# Minibinder variants against a TusA family sulfurtransferase

The binder covered a mostly helical surface of a sulfurtransferase TusA family protein from Alphaproteobacteria. There, a loop bearing cysteine and proline led into a helix of nonpolar and basic side chains, flanked by a phenylalanine, a glutamate and a threonine. All structures and binding effects described here were predicted by computation, not measured in a laboratory.

Target sequence: METLDVRGLKCPLPVLKANKALRGMAPGAELLVLATDPAAEKDFPAFAEETGHGLVSLAKEDEVLRVVLRRREG

Starting binder, 80 residues: QSAAERMQALERRPVFRRQMREIDALKRDIRRAGLSQAHFLLRQIQNFIDYAVNHDLSDKELENFGDELIKEVQDLHNAQ

Modelled complex:
């Protein structure tokens, strides 16, 4: 599983970088995103819904949000 | 200080004026192309502007953040 580390980055950079990473991946592949911006907890579900990418999981551990996204089909 | 006054102050800063010229050109390209992610990209640009209006960024911080924002939006637009 590919990992994208966007800890320390602020809205809107985390979702922009996640979008870029997912575009370079095969459909159905999964991306782990590590984020610390408080906005990320709201931004990543909205991003998944807007783009059609899957939101596999979202969990916060030790002030780090761990988001697993799945590259959409097509 | 009102949001309008903060925006006026921001618009006078040379770093931001340059960034806005690049953003305006990029927004025109995105709108002209009419691709599926156009709305998403335009909204992220607005989120950056809102952040800059509501935070007291140094010239270096504004330059680094805004130029990285512009690059990431341009890259996504070009990859479509």
């Amino acid at each position: 599983m590919e990992t994208l580390d966007v800890r320390g980055l602020k809205c809107p950079l985390p979702v922009l970088k996640a979008n870029k990473a997912l575009r370079g991946m095969a459909p159905g592949a999964e991306l782990l995103v590590l984020a610390t911006d408080p906005a990320a907890e709201k931004d990543f579900p909205a991003f998944a819904e807007e783009t059609g990418h899957g939101l596999v999981s979202l969990a916060k551990e030790d002030e780090v949000l761990r988001v697993v996204l799945r590259r959409r089909e097509g | 200080q009102s949001a309008a006054e903060r925006m006026q102050a921001l618009e006078r800063r040379p770093v931001f004026r340059r960034q806005m010229r690049e953003i305006d050109a990029l927004k025109r390209d995105i709108r002209r192309a009419g691709l599926s992610q156009a709305h998403f990209l335009l909204r992220q640009i607005q989120n950056f502007i809102d952040y800059a209006v509501n935070h007291d960024l140094s010239d270096k911080e504004l330059e680094n953040f805004g130029d990285e924002l512009i690059k990431e939006v341009q890259d996504l637009h070009n990859a479509q």

The starting binder met this surface mainly through its third and fourth helices. Each variant was made from, and compared with, the template, meaning the best design up to that point.

1. The variant combining Arg43 to His and Gln44 to Thr was predicted to be strongly detrimental. In the template's third helix, Arg43 formed a salt bridge with target Glu50, and Gln44 lay against target Pro12 and Leu16. The variant could not be placed reliably, and neither substitution could be blamed alone.

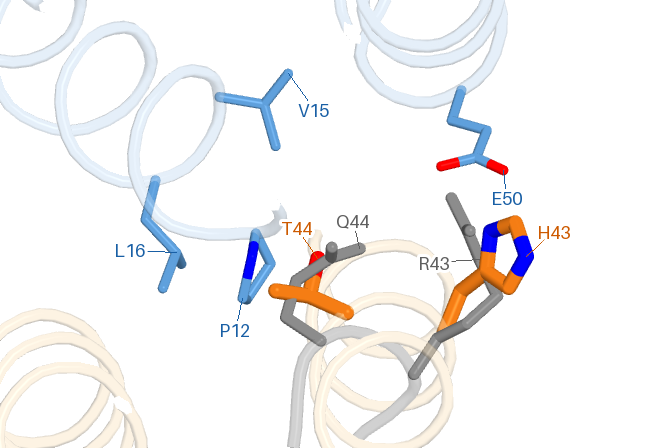
Arg43 to His and Gln44 to Thr, with old side chains gray, new ones orange, and target Pro12, Val15, Leu16 and Glu50 blue. Only one of the repeated predictions is pictured each time, with dashes for its possible hydrogen bonds; the description keeps to bonds found in a majority of the models.

2. For predicted binding, Arg43 to Asn with Gln44 to Met was detrimental. Asparagine lacked the charge that had paired with target Glu50, and methionine removed an amide beside target Pro12 and Leu16. No dependable model of the complex showed which mattered.

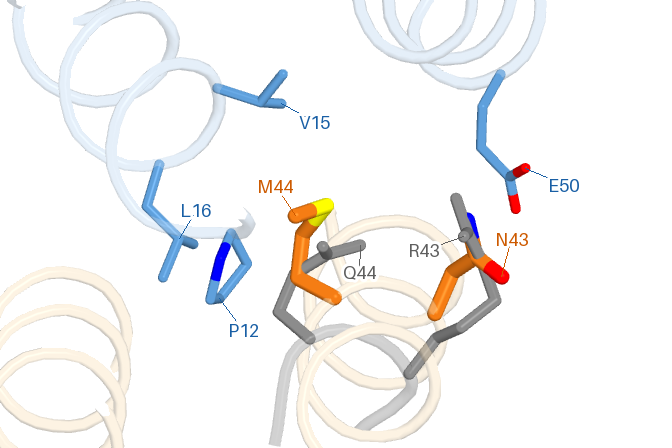
Arg43 to Asn and Gln44 to Met, with target Pro12, Val15, Leu16 and Glu50.

3. When Phe40 to Ile was applied, binding was expected to weaken. This third-helix ring had rested on target Val15, Asn19 and Phe47. A shorter, branched side chain probably could not span that patch, although the variant's placement was uncertain.

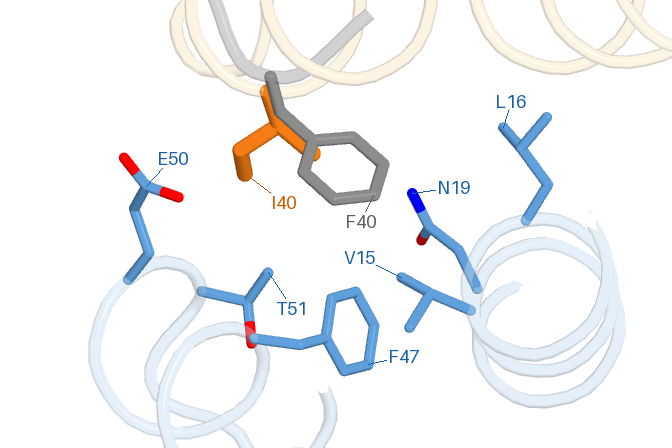
Phe40 to Ile, with target residues including Val15, Asn19 and Phe47.

4. With Asn47 to Thr and Glu68 to Lys, the modelled grip was far looser than before. Binder Asn47 had touched target Cys11 and Pro12, while Glu68, on the fourth helix, met target Leu13 and paired with Lys17. Charge reversal could have caused repulsion, but it was not tested alone and no reliable arrangement emerged.

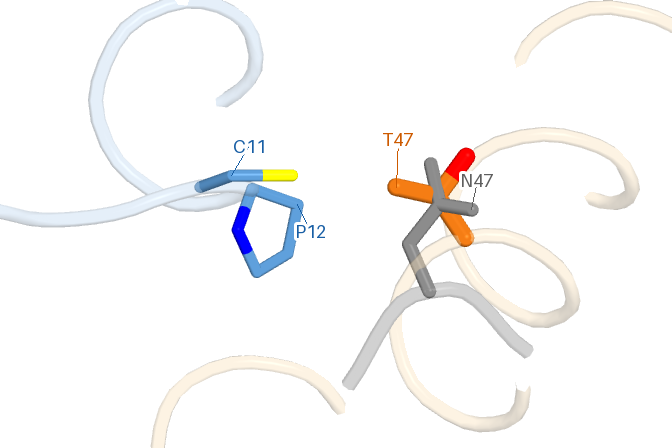
Asn47 to Thr, with target Cys11 and Pro12.

5. Computed binding for Phe48 to Asn showed a large loss relative to the template. Phe48 had only grazed target Pro12, and the variant had no convincing placement, so the contacts did not explain the loss. The ring may have supported the binder's own fold.

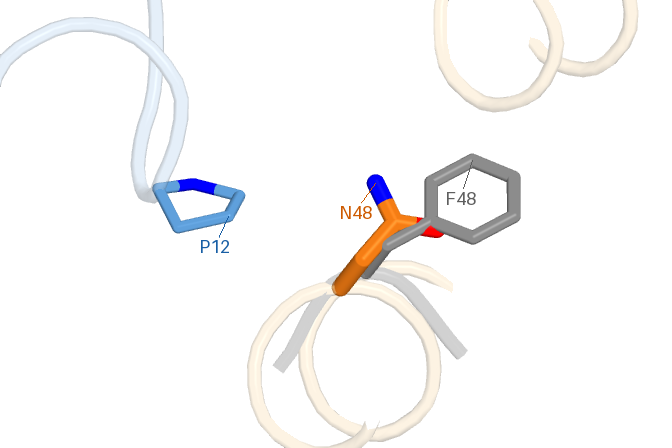
Phe48 to Asn, with target Pro12.

6. The predicted verdict on Asn47 to Leu was inconsequential, and it was not kept. Leucine lay against target Cys11 and Pro12 as asparagine had, suggesting that the amide was dispensable. Elsewhere, binder Phe40 lost its packing against target Val15, as did binder Ala79 against target Arg23.

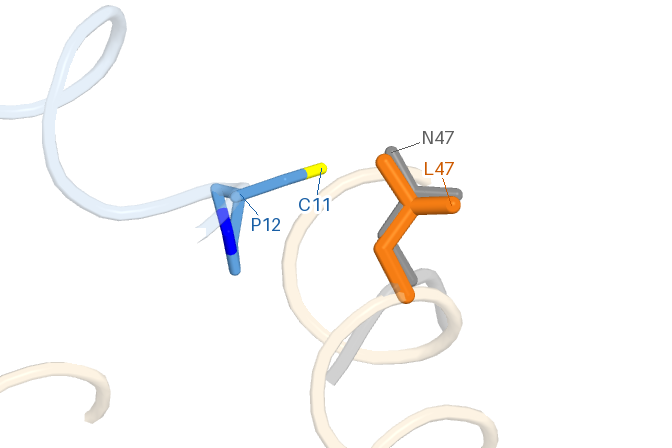
Asn47 to Leu, with target Cys11 and Pro12.

7. As far as modelled binding went, Phe40 to Leu was strongly detrimental. No trustworthy contacts replaced those of the ring with target Val15, Asn19 and Phe47. Together with the isoleucine result, this suggested that the patch needed a broad, flat side chain and that hydrophobicity alone was insufficient.

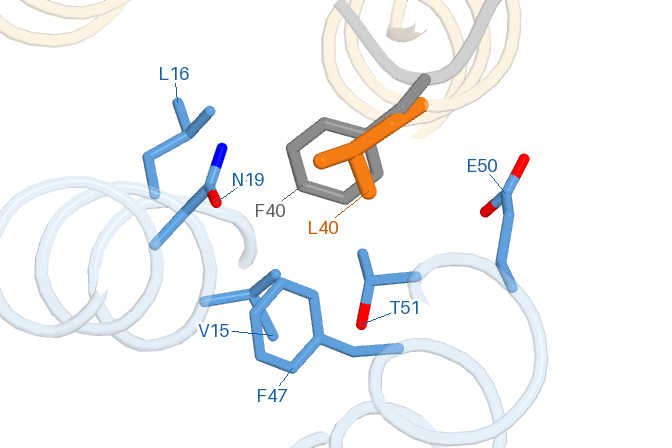
Phe40 to Leu, with target residues including Val15, Asn19 and Phe47.

8. With Leu76 to Gln applied, binding was predicted to strengthen greatly, and this variant became the template. The fourth-helix leucine had leaned on target Leu16, Asn19 and Lys20. Glutamine stayed against Lys20 and hydrogen-bonded to Asn19 and the Leu16 backbone, which likely suited this partly polar spot. Among other shifts, binder Lys71 no longer crowded the like charge of target Lys20, though binder Asp75 lost its salt bridge to that lysine.

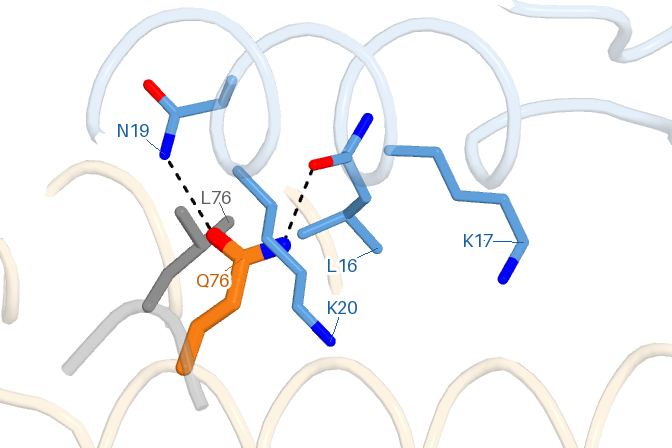
Leu76 to Gln, with target Leu16, Lys17, Asn19 and Lys20.

9. The variant with Glu72 to Thr and Gln76 to Tyr had a far looser predicted grip. Threonine still touched target Leu16 but gave up the salt bridge to Lys17. Tyrosine retained hydrogen bonds to target Leu16 and Asn19 and reached Arg23, while binder Val73 lost contact with Leu16. The missing charge, the added bulk or both could have been responsible.

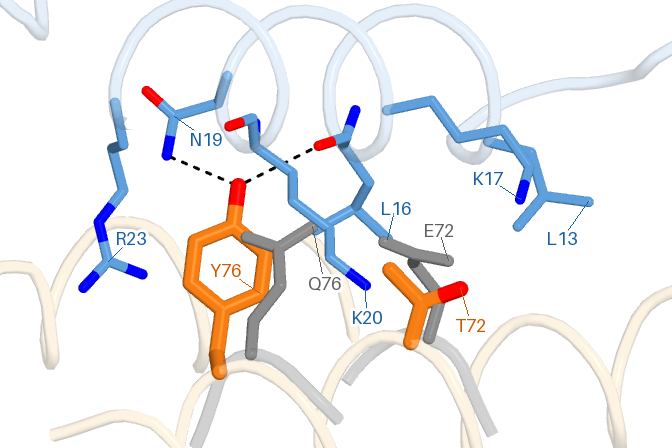
Glu72 to Thr and Gln76 to Tyr, with target residues including Leu16, Lys17, Asn19 and Arg23.

10. For Leu69 to Val, computed binding showed a gain, and the substitution was carried forward. Leucine, on the fourth helix, had met target Pro12, whereas valine met both Pro12 and Leu13. The compact side chain may have fitted this nonpolar corner better, even though binder Asn47 lost contact with Pro12.

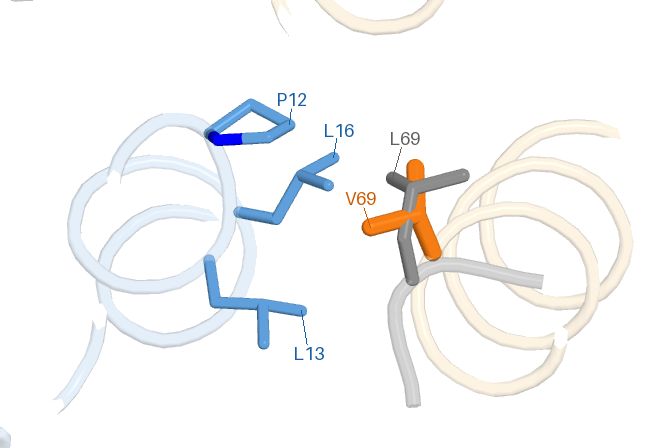
Leu69 to Val, with target Pro12, Leu13 and Leu16.

11. The Val69 to Asp variant was predicted to be detrimental. Aspartate kept valine's contacts with target Pro12 and Leu13, but holding a charge against nonpolar groups probably carried a desolvation cost. Binder Tyr51 also replaced Asn47 against target Cys11.

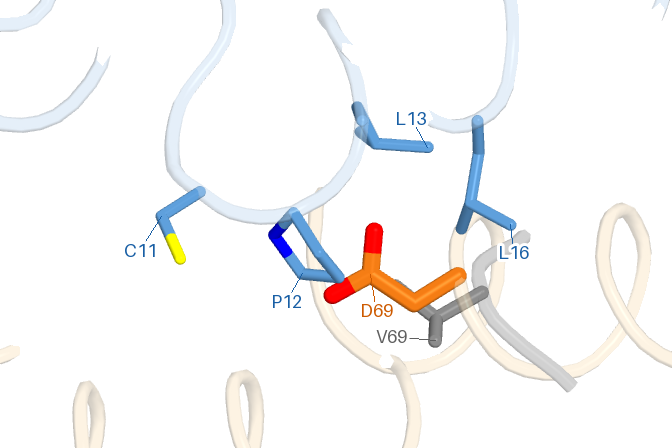
Val69 to Asp, with target Cys11, Pro12, Leu13 and Leu16.

12. In terms of predicted binding, Phe40 to Trp with Phe65 to His was beneficial, and both entered the template. Tryptophan covered the target residues that phenylalanine by then reached (Val15, Leu16, Asn19, Phe47, Glu50 and Thr51) and added a hydrogen bond to Glu50. Histidine, on the fourth helix, remained against target Lys10 and Leu13 and added one to the Cys11 backbone. Each ring thus combined packing with a polar bond, and either could have supplied the gain.

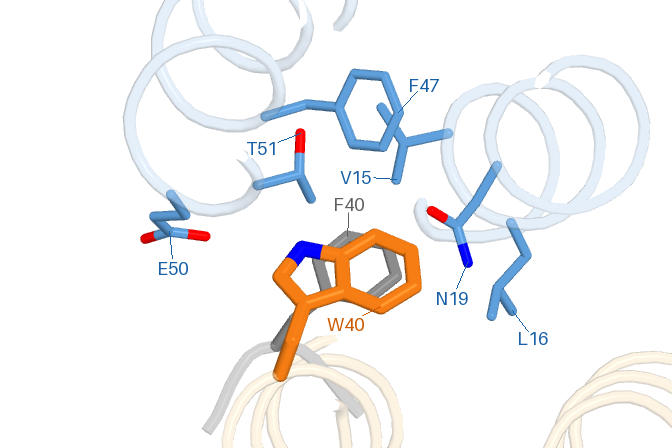
Phe40 to Trp, with target Val15, Leu16, Asn19, Phe47, Glu50 and Thr51.

13. When Trp40 to Asn and Phe48 to Val were applied, binding was expected to weaken. Asparagine kept target Phe47 and Thr51 and made a backbone hydrogen bond with Glu50, but no longer reached Val15, Leu16 or Asn19. Valine still touched target Pro12. Salt bridges from binder Glu68 to target Lys17 and binder Glu72 to target Lys20 also disappeared. Removing either ring may have contributed.

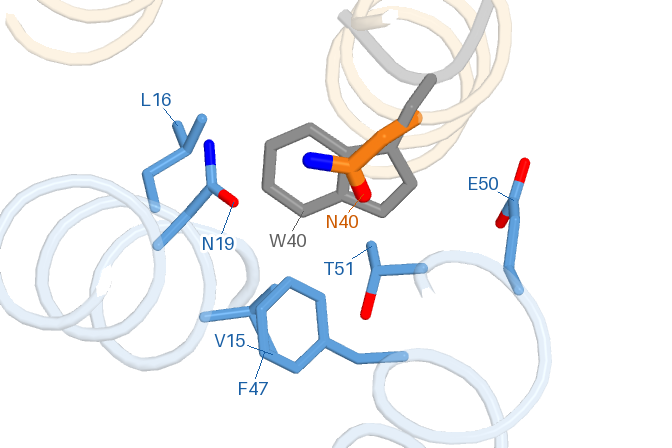
Trp40 to Asn, with target Val15, Leu16, Asn19, Phe47, Glu50 and Thr51.

14. With Arg43 to Ala and Gln80 to Met, the modelled grip was about as tight as before, and the template stood. Alanine gave up the salt bridge to target Glu50. At the binder's end, methionine just brushed target Arg23, where glutamine had made no lasting contact. The bridge seemed dispensable in this template, unless methionine offset its loss.

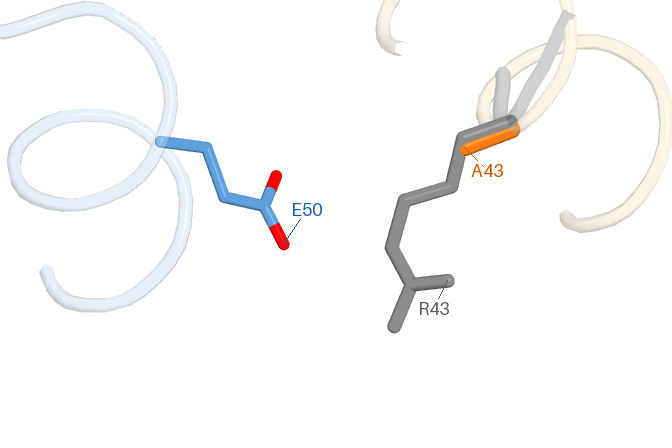
Arg43 to Ala, with target Glu50.

15. Predicted binding for Val69 to Glu with Ala79 to Val showed a large loss against the template. Glutamate touched target Pro12 but lost Leu13, while Val79 rested on target Arg23, which alanine had hardly reached. Binder Asp75 replaced Glu72 as the partner of target Lys20. The earlier aspartate result pointed to the charge at position 69, though this pair did not isolate it.

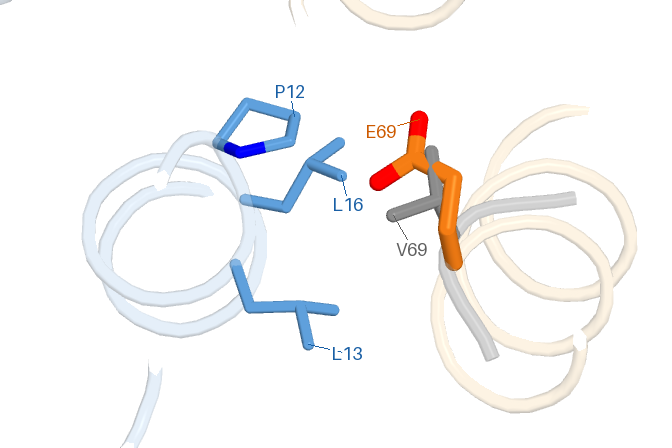
Val69 to Glu, with target Pro12, Leu13 and Leu16.

16. The computed verdict on Gln37 to Val was detrimental. From a binder loop, glutamine had hydrogen-bonded to target Asn19. Valine, short and nonpolar, made no persistent contact, so the lost bond was the likely cause.

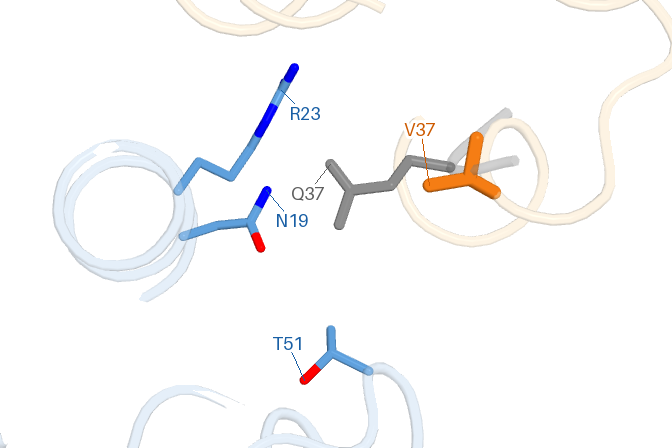
Gln37 to Val, with target Asn19, Arg23 and Thr51.

The best design overall was variant 12, which carried Phe40 to Trp, Phe65 to His, Leu69 to Val and Leu76 to Gln. It was predicted to bind far better than the start, with a confidently modelled interface.

Final sequence: QSAAERMQALERRPVFRRQMREIDALKRDIRRAGLSQAHWLLRQIQNFIDYAVNHDLSDKELENHGDEVIKEVQDQHNAQ

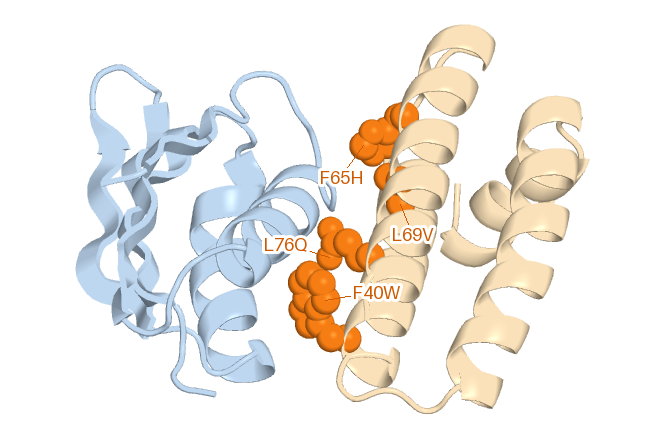
The whole final complex, with the target pale blue, the binder pale orange and side chains that differ from the start as orange spheres.

The predictions favored a large aromatic residue at binder position 40, spanning target Val15, Asn19 and Phe47, and a compact nonpolar one at 69, against target Pro12 and Leu13. They favored glutamines at 37 and 76 as hydrogen-bond partners for target Asn19, with Gln76 giving the largest gain. Trp40 and His65 were favored as a pair. The best design also kept binder Gln44, Phe48 and Val73 over target Pro12 and Leu16, and binder Glu68 and Glu72 opposite target Lys17 and Lys20.

Binder position 47 tolerated leucine, and 43 appeared to tolerate alanine. The predictions argued against aliphatic residues at 40, asparagine at 48, valine at 37 and acidic residues at 69. Replacing Gln44, Glu68 or Glu72 also looked unfavorable, though each was changed only alongside another residue.